Scientist: The target is monomethylamine corrinoid protein 2 (mtmC2) from Methanosarcina mazei: MTNTEIFNKLTNAIVTQDIAGCAKLTQEALDAGISPLDIITKGLSPGMKIIGDKFEAAEIFLPQIMMSGKAMSSAMEILTPELEKTKVEGEEGTGLAITFVAEGDIHDIGHRLVTTMLGANGFDILDLGVDVLNETVIEEAAKRKGQKIILVGSALMTTSMLGQKDLMDRLREENLRDSVKCMFGGAPVSDKWIDEIGADATAENAAEAAKVALNVMK

The starting antibody Fv is: VH: QVQLVQSGAEVKKPGASVKVSCKASGYTFTSYYMNWVRQAPGQGLEWIGIIYPSGGSTWLDQKFKDRVTITVDKSTSTAYMELSSLRSEDTAVYYCARLPYRFGSPYAFDIWGQGTLVTVSS VL: EIVLTQSPATLSLSPGERATLSCRASQSVDSYGNSYMNWFQQKPGQPPKLLIHDASNRATGVPSRFSGSGSGTDFTLTISSLEPEDFAVYFCQQRSNWPYTFGGGTKVEIK

Predicted structure:
Amino acid sequence: MTNTEIFNKLTNAIVTQDIAGCAKLTQEALDAGISPLDIITKGLSPGMKIIGDKFEAAEIFLPQIMMSGKAMSSAMEILTPELEKTKVEGEEGTGLAITFVAEGDIHDIGHRLVTTMLGANGFDILDLGVDVLNETVIEEAAKRKGQKIILVGSALMTTSMLGQKDLMDRLREENLRDSVKCMFGGAPVSDKWIDEIGADATAENAAEAAKVALNVMK
Amino acid sequence: QVQLVQSGAEVKKPGASVKVSCKASGYTFTSYYMNWVRQAPGQGLEWIGIIYPSGGSTWLDQKFKDRVTITVDKSTSTAYMELSSLRSEDTAVYYCARLPYRFGSPYAFDIWGQGTLVTVSS
Amino acid sequence: EIVLTQSPATLSLSPGERATLSCRASQSVDSYGNSYMNWFQQKPGQPPKLLIHDASNRATGVPSRFSGSGSGTDFTLTISSLEPEDFAVYFCQQRSNWPYTFGGGTKVEIK
């Protein structure tokens, strides 16, 4: 089976919500010598993009996205240990990424991928999980004032955007804004929104997020 | 029970300010957005702005040109809307309205205060 | 700013009749597979009451005679058989973009 055939099957497993098949294909791709990063960027992530596009077009609904997310998660359970084996090769002084999903939002579909990609690209990771209060993010940043830190917030829902503005407002009030870089991602986040709230960056997808974070931290 | 109780009616002269309160009870105040909406006599509804009570951040409709301040007091579970430089056109009933934002909840104004009539007359 | 235009302005009907209320948005209020249009009922001297959220979902406690439909820019509220308590003003409201906006209302009155 060619690498292209493997990637197409991975993409299709995400699109068709084939949880067990996705995990099996992921392991087969690893056994064939395909890098964990290529499995994610060329096989899995394109499937999630297709699902996102179908949701936007009203061709599918929330249950299908959740099941595709479960398929992605099953693959990431296999890939995360493999990505962690390569972490030692990250550049010195890359920094700490504090990752979280916004308050009121419990979807971790993209959050785990973003966290994994950041770790694989040399960041130390503090993963706060889902449904995270801004107060918690502020506390963790304040404890580590003086360290090279990027805050990476993920949201699936447009309803989380006022919380992003609040985090930026609070960082300024606490005199922490200049101590950290701030990156927000998720379906509703735009460059215009990033400029409006005074954050540093956004990315179109989890794979791009690591590249953008490295650039922001330079 | 979940309810929003607003301060009483006010009569103001042009150029004055008014501060309307909205006391929440029966739910976790910091877990819902609070909104302000007004309705001039015989007219439709006009959204003024929104506040995130946990941190106090707001987004305000540009039509109010910095005349509106929306705040909260978390210790009393109370939201406030202050409108300055009042004009006769500001005569309206002012409502607070709760907005759920957590996953699984309908994102709509599900609970409203009883309304506060503000009359601006010379 | 998204402008919502409701029609008709007034609908004069008798109890038991079917009411059909229209709301048109100046641009699509759809995103992520959802239509971000809500409907409210308002009686004199009372705050608005939520009837329908996200185009077609009845709020808790709202009778089954109320139904919402539509997508994109065109939305409809239907009351299948009017009851005496249904004579009120009805507003559509979009939550797609800030500022949130309301339609001008449709008054449903006794003929």
């Amino acid at each position: 089976m060619t690498n292209t055939e493997i990637f197409n099957k991975l993409t299709n497993a995400i699109v068709t919500q084939d949880i067990a098949g996705c995990a099996k294909l992921t392991q087969e791709a690893l056994d064939a010598g395909i890098s964990p990063l290529d499995i994610i960027t060329k096989g899995l992530s394109p499937g999630m993009k297709i699902i996102g596009d179908k949701f936007e077009a009203a061709e599918i609904f929330l249950p299908q996205i959740m099941m595709s997310g479960k398929a992605m998660s099953s693959a990431m359970e296999i890939l995360t240990p493999e990505l962690e084996k390569t972490k030692v090769e990250g550049e010195e002084g890359t920094g700490l990424a504090i990752t979280f999903v916004a308050e009121g939002d419990i979807h971790d579909i993209g959050h785990r991928l973003v966290t994994t990609m950041l770790g694989a690209n040399g960041f130390d990771i503090l993963d706060l999980g889902v449904d995270v209060l801004n107060e918690t993010v502020i506390e963790e940043a304040a404890k580590r004032k003086g360290q090279k830190i990027i805050l990476v917030g993920s949201a699936l829902m447009t309803t989380s955007m006022l919380g992003q503005k609040d985090l930026m407002d609070r960082l300024r009030e606490e005199n922490l804004r200049d101590s950290v870089k701030c990156m927000f991602g998720g379906a509703p986040v735009s460059d215009k929104w990033i400029d409006e709230i005074g954050a540093d960056a956004t990315a179109e997808n989890a794979a791009e997020a690591a590249k953008v974070a490295l650039n922001v931290m330079k | 029970q979940v309810q929003l109780v607003q301060s009483g009616a006010e009569v103001k002269k042009p150029g004055a300010s008014v501060k309307v309160s909205c006391k929440a009870s029966g739910y976790t105040f910091t877990s819902y957005y609070m909104n302000w909406v007004r309705q001039a006599p015989g007219q439709g509804l006009e959204w003024i702005g929104i506040i995130y009570p946990s941190g106090g951040s707001t987004w305000l409709d540009q039509k109010f040109k910095d005349r509106v301040t929306i705040t909260v007091d978390k210790s009393t579970s109370t939201a406030y809307m202050e409108l300055s430089s009042l004009r006769s056109e500001d005569t309206a009933v002012y409502y607070c309205a709760r907005l759920p934002y957590r996953f699984g909840s309908p994102y709509a104004f599900d609970i409203w205060g009883q309304g506060t009539l503000v009359t601006v007359s010379s | 700013e998204i402008v919502l235009t409701q029609s008709p302005a007034t609908l004069s009907l008798s109890p038991g009749e079917r009411a059909t209320l229209s709301c048109r948005a100046s641009q699509s209020v759809d995103s992520y597979g959802n239509s971000y249009m809500n409907w409210f009922q308002q009686k004199p001297g009372q705050p608005p009451k939520l009837l329908i959220h996200d185009a077609s979902n009845r709020a808790t406690g709202v009778p089954s005679r109320f139904s919402g439909s539509g997508s994109g820019t065109d939305f409809t509220l239907t009351i299948s058989s009017l009851e005496p308590e249904d004579f009120a003003v009805y507003f559509c409201q979009q939550r797609s973009n800030w500022p949130y906006t309301f339609g001008g209302g449709t008054k449903v009155e006794i003929k």

Where do they meet?

Colleague: In the model, the antibody covers a hydrophobic stretch around the target's Met157, Leu162 and Trp193, flanked by acidic Glu103, Asp131, Asp166 and Glu196. All structures and outcomes here are predictions, with no measured affinities behind them. H: and L: mark the heavy and light chains, target residues have no prefix, and numbering runs sequentially along each chain.

Scientist: What does H:Y101R + H:Y107N do?

Colleague: The predicted effect is negative. H:Arg101 forms salt bridges with Glu103 and Glu135, but both tyrosines' contacts with Thr159 disappear, and H:Arg102 loses its bridge to Glu103. The added charge apparently cannot cover those losses.

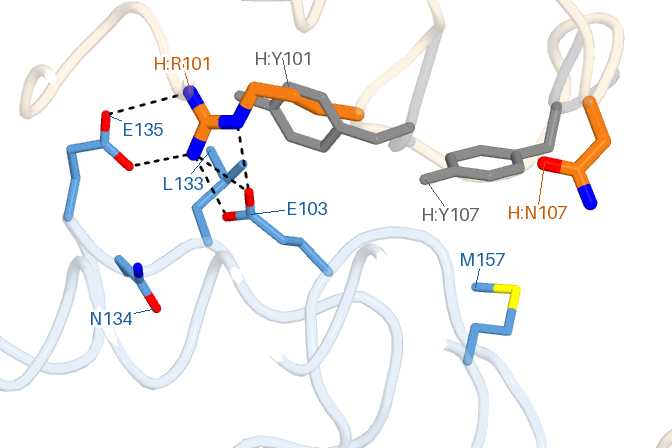
H:Y101R + H:Y107N near Glu103, Glu135 and Met157, with old side chains gray and overlaid on the new pose, new ones orange and target residues blue. Each close-up shows one of several predicted models, with close polar atoms joined by dashes; the text counts only contacts that most of the models share.

Scientist: And H:S31R + L:R95Y + L:Y100L?

Colleague: Negative too, so the start remains the working design. Of the original residues, only L:Arg95 grazes the target, at Thr158 and Thr159. The variant cannot be placed reliably, so contacts offer no explanation.

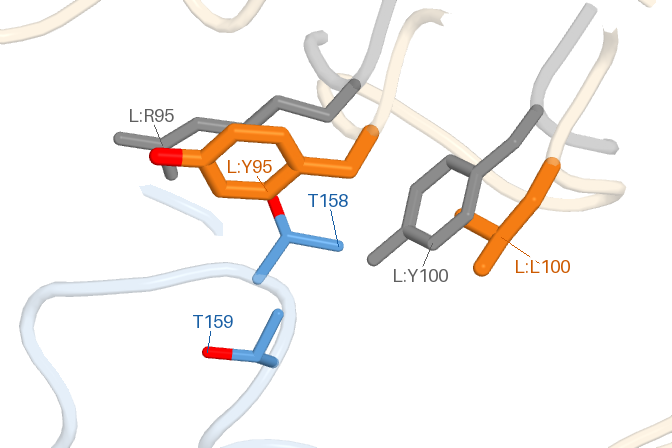
L:R95Y + L:Y100L beside Thr158 and Thr159.

Scientist: What about H:S31R + H:L60Y + L:R95Y?

Colleague: Its predicted effect is slightly positive, and it becomes the working design. Neither heavy-chain position holds a contact, and L:Tyr95 only brushes Thr158, so the cause is unclear. The comparison does cast suspicion on L:Y100L in the previous variant.

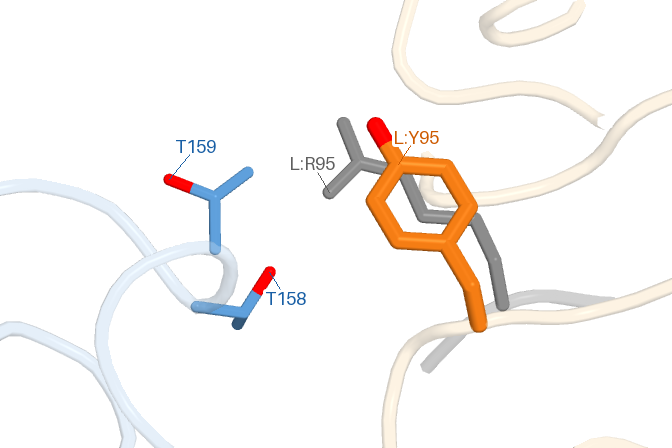
L:R95Y beside Thr158 and Thr159.

Scientist: How does L:Y32L fare?

Colleague: It is about neutral and is not kept. Leucine retains the tyrosine's packing against Phe55 but loses Ala187. New heavy-chain packing against Met157 and Thr159 may compensate.

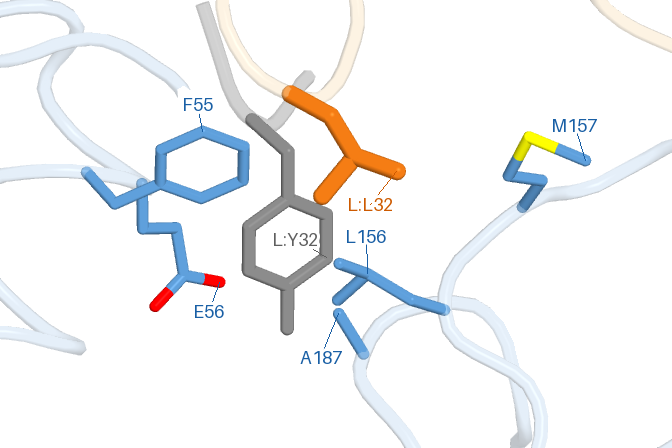
L:Y32L near Phe55, Leu156 and Ala187.

Scientist: And H:T58E?

Colleague: The prediction is negative, so threonine stays. Either residue hydrogen-bonds to Lys165 through its backbone, which leaves the decline unexplained by contacts. Perhaps another carboxylate is unwelcome near this acidic surface.

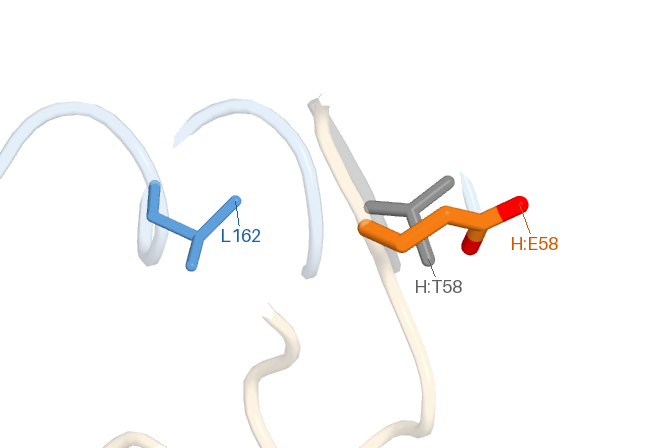
H:T58E near Leu162.

Scientist: What comes of L:S96G + L:N97S?

Colleague: Essentially no change, and the pair is dropped. L:Gly96 skims Thr158 as serine does, and neither residue at the next position engages the target. L:Tyr32 gains packing against Ile65 without evident benefit.

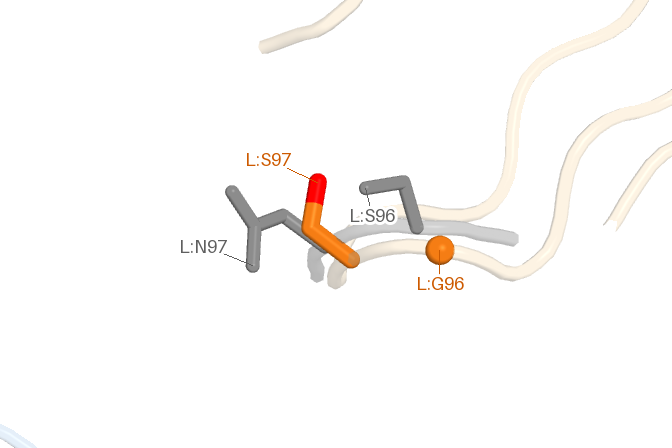
L:S96G + L:N97S, with no target residue close enough to draw.

Scientist: And H:G104D?

Colleague: Neutral again, leaving the working design as it is. Neither glycine nor aspartate holds a target contact, although L:Tyr32 loses its packing against Phe55.

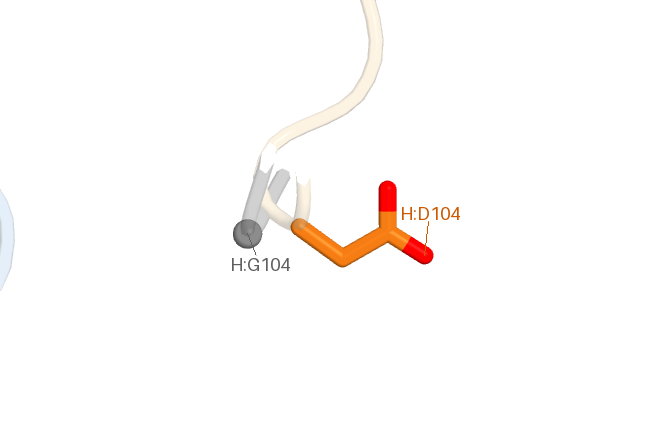
H:G104D, with the old binder overlaid on the new pose and no target residue in range.

Scientist: What does L:W98Y do?

Colleague: It has a slightly positive predicted effect and is carried forward. The smaller ring gives up Leu162 but still rests against Trp193. Meanwhile H:Tyr33 gains packing against Thr159, and H:Phe103 and H:Tyr107 against Met157, so reduced bulk may let the heavy chain settle closer.

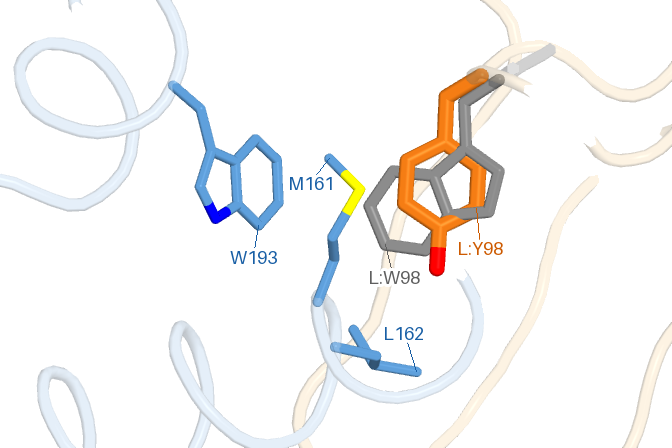
L:W98Y beside Met161, Leu162 and Trp193.

Scientist: How about H:W59Y + H:Y60L?

Colleague: The predicted effect is positive, and both join the working design. H:Tyr59 keeps tryptophan's contact with Trp193 and hydrogen bond to Glu196, and adds packing against Lys165 and Glu196. The other mutation restores a framework leucine that makes no lasting contact. A better-fitting phenol ring is the likelier cause, though no variant isolates it.

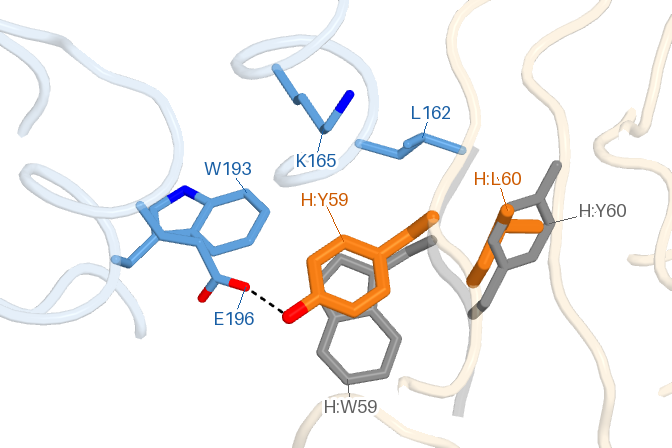
H:W59Y + H:Y60L near Lys165, Trp193 and Glu196.

Scientist: And L:N34R + L:S35T + L:Q93L?

Colleague: The result is roughly neutral, so they are set aside. Among these previously unengaged positions, only L:Arg34 reaches the target, grazing Met157. Heavy-chain packing around Thr159 grows, perhaps offset by lost backbone hydrogen bonds from H:Ser57 to Asp166 and H:Tyr101 to Thr159.

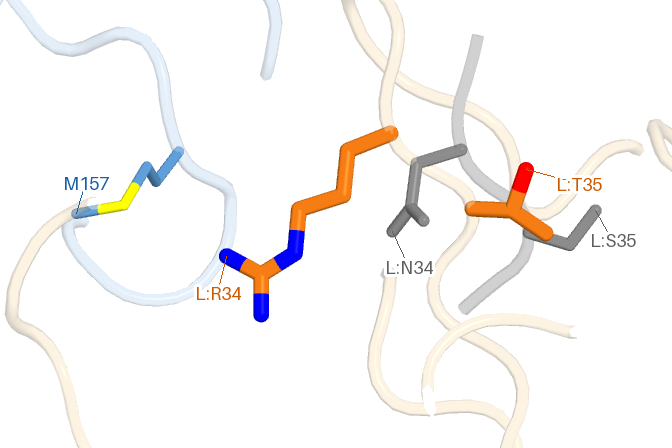
L:N34R + L:S35T near Met157.

Scientist: What of H:G104D + L:N34K + L:Q93L?

Colleague: No appreciable effect is predicted, and the working design stands. None of these positions holds a contact before or after. H:Arg31 gains salt bridges to Glu103 and Asp131 while H:Tyr101 loses hydrogen bonds to Glu103 and Thr159, seemingly an even trade.

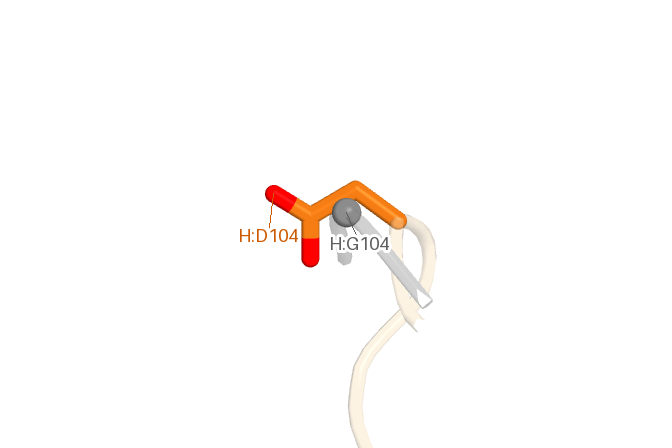
H:G104D, with no target residue near enough to show.

Scientist: And H:G104D + L:S31N + L:N34R + L:S35T + L:Q93H?

Colleague: Slightly positive in the prediction, so all are kept. Unlike serine, L:Asn31 nestles against Thr158 and Ala187. L:Arg34 grazes Met157, and the other three stay unengaged. L:Tyr36 and L:Tyr95 gain hydrogen bonds with Thr158, while some heavy-chain polar contacts go. A closer hold around Thr158 may explain the gain, but credit belongs to the group.

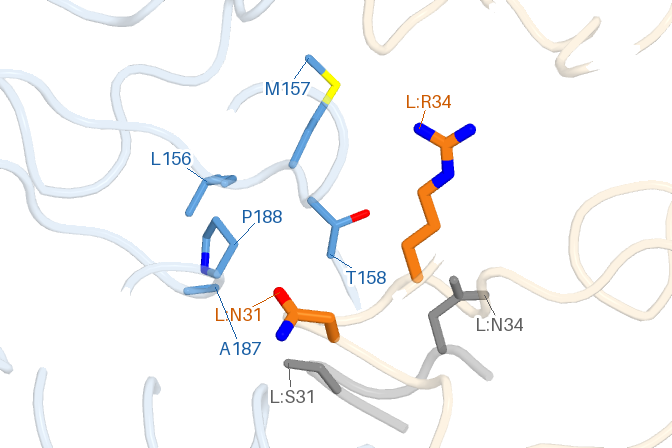
L:S31N + L:N34R near Met157, Thr158 and Ala187.

Scientist: What happens with H:S105Y?

Colleague: Its predicted effect is negative, and serine stays. Neither residue engages the target, but L:Asn31 loses Ala187 and L:Tyr32 loses Phe55. Despite some heavy-chain gains, the bulky ring may unsettle that light-chain loop.

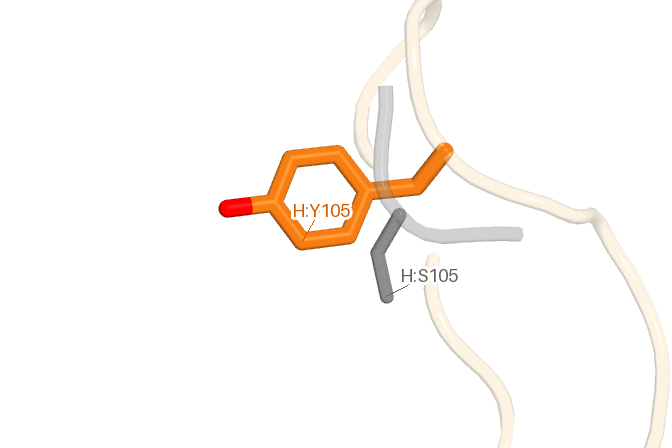
H:S105Y, with no target residue within drawing distance.

Scientist: And H:G55Y + H:G56K + H:L99Q?

Colleague: Strongly negative, so none is kept. Both glycines lie lightly against Asp166. H:Tyr55 now presses against Asn134, Gly163 and Asp166 and hydrogen-bonds to Glu103, while H:Tyr52 loses Glu103, Leu162 and Asp166. H:Lys56 finds no partner, and H:Gln99, like leucine, only skims Thr159. The new ring may displace H:Tyr52, though any of the mutations could contribute.

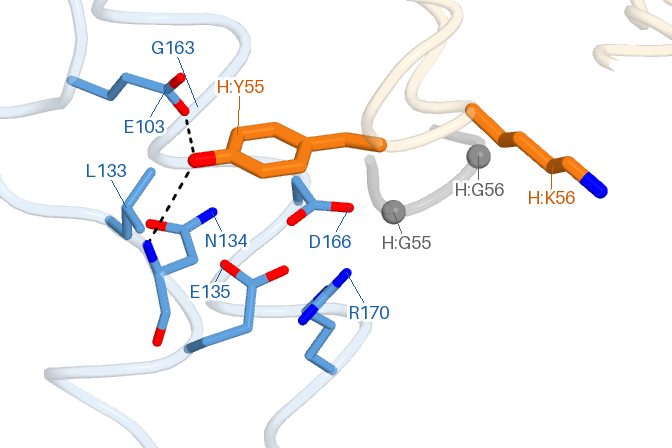
H:G55Y + H:G56K near Glu103, Asn134, Gly163 and Asp166.

Scientist: How does L:N97T do?

Colleague: It comes out negative and is discarded. Asparagine's faint contact with Met161 vanishes, and L:Asn31 slips off Ala187. Threonine's branched side chain may suit the loop's shape less well.

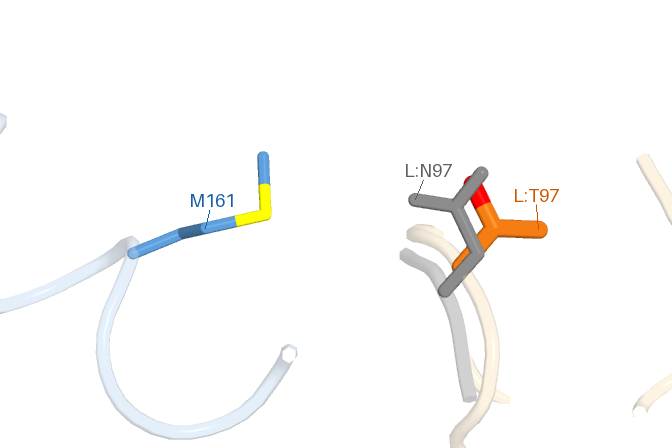
L:N97T beside Met161.

Scientist: And L:Y100F?

Colleague: A negative effect is predicted, so tyrosine remains. Removing the hydroxyl ends a light contact with Thr159, and L:Asn31 shifts from Ala187 to Pro188. The hydroxyl seems useful, which also fits the earlier setback involving leucine here.

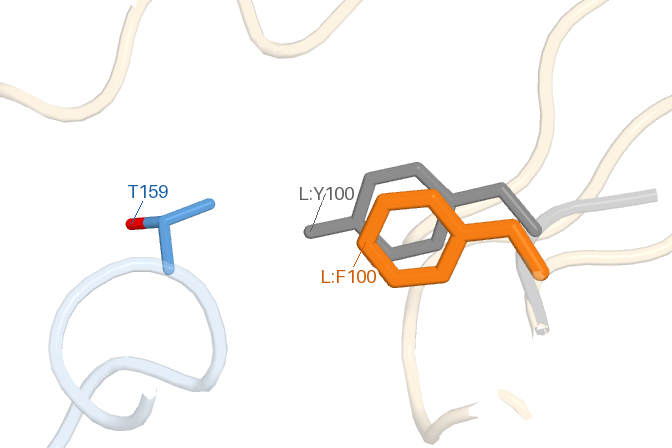
L:Y100F beside Thr159.

Scientist: Which design is best overall?

Colleague: The current working design: VH: QVQLVQSGAEVKKPGASVKVSCKASGYTFTRYYMNWVRQAPGQGLEWIGIIYPSGGSTYLDQKFKDRVTITVDKSTSTAYMELSSLRSEDTAVYYCARLPYRFDSPYAFDIWGQGTLVTVSS VL: EIVLTQSPATLSLSPGERATLSCRASQSVDNYGRTYMNWFQQKPGQPPKLLIHDASNRATGVPSRFSGSGSGTDFTLTISSLEPEDFAVYFCHQYSNYPYTFGGGTKVEIK

It carries H:S31R + H:W59Y + H:G104D + L:S31N + L:N34R + L:S35T + L:Q93H + L:R95Y + L:W98Y. Their combined predicted effect is strongly positive relative to the start, with moderate confidence in the modelled interface.

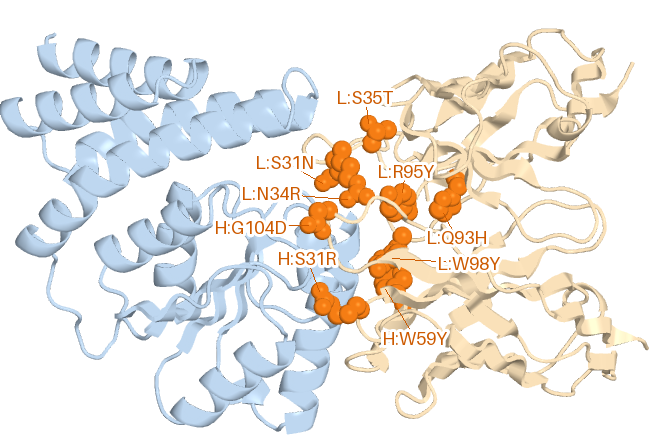
The final complex, with the target pale blue, the binder pale orange and side chains that differ from the start as orange spheres.

Scientist: So what does this target want from a binder?

Colleague: The predictions favor aromatic rings on its hydrophobic patches, with polar groups reaching the edges. H:Tyr33, H:Ile50 and H:Tyr52 cover Leu162, H:Phe103 meets His107 and Met157, and L:Tyr32 lies against Phe55, where leucine does about as well. Beside Trp193, tyrosine seems preferable to tryptophan, as in H:Tyr59 and L:Tyr98.

The acidic rim takes hydroxyls from H:Tyr52, H:Ser57 and H:Tyr59, and a positive charge from H:Arg102. Around Thr158, the favored arrangement combines compact, polar L:Asn31 with hydrogen bonds from L:Tyr36 and the backbone of L:Tyr95.

The predictions also favor keeping H:Tyr101 and H:Tyr107 together, along with L:Asn97 and L:Tyr100. They argue against glutamate in place of H:Thr58, a large ring in place of H:Ser105, and probably bulk at H:Gly55 and H:Gly56, where new contacts appear to cost established ones.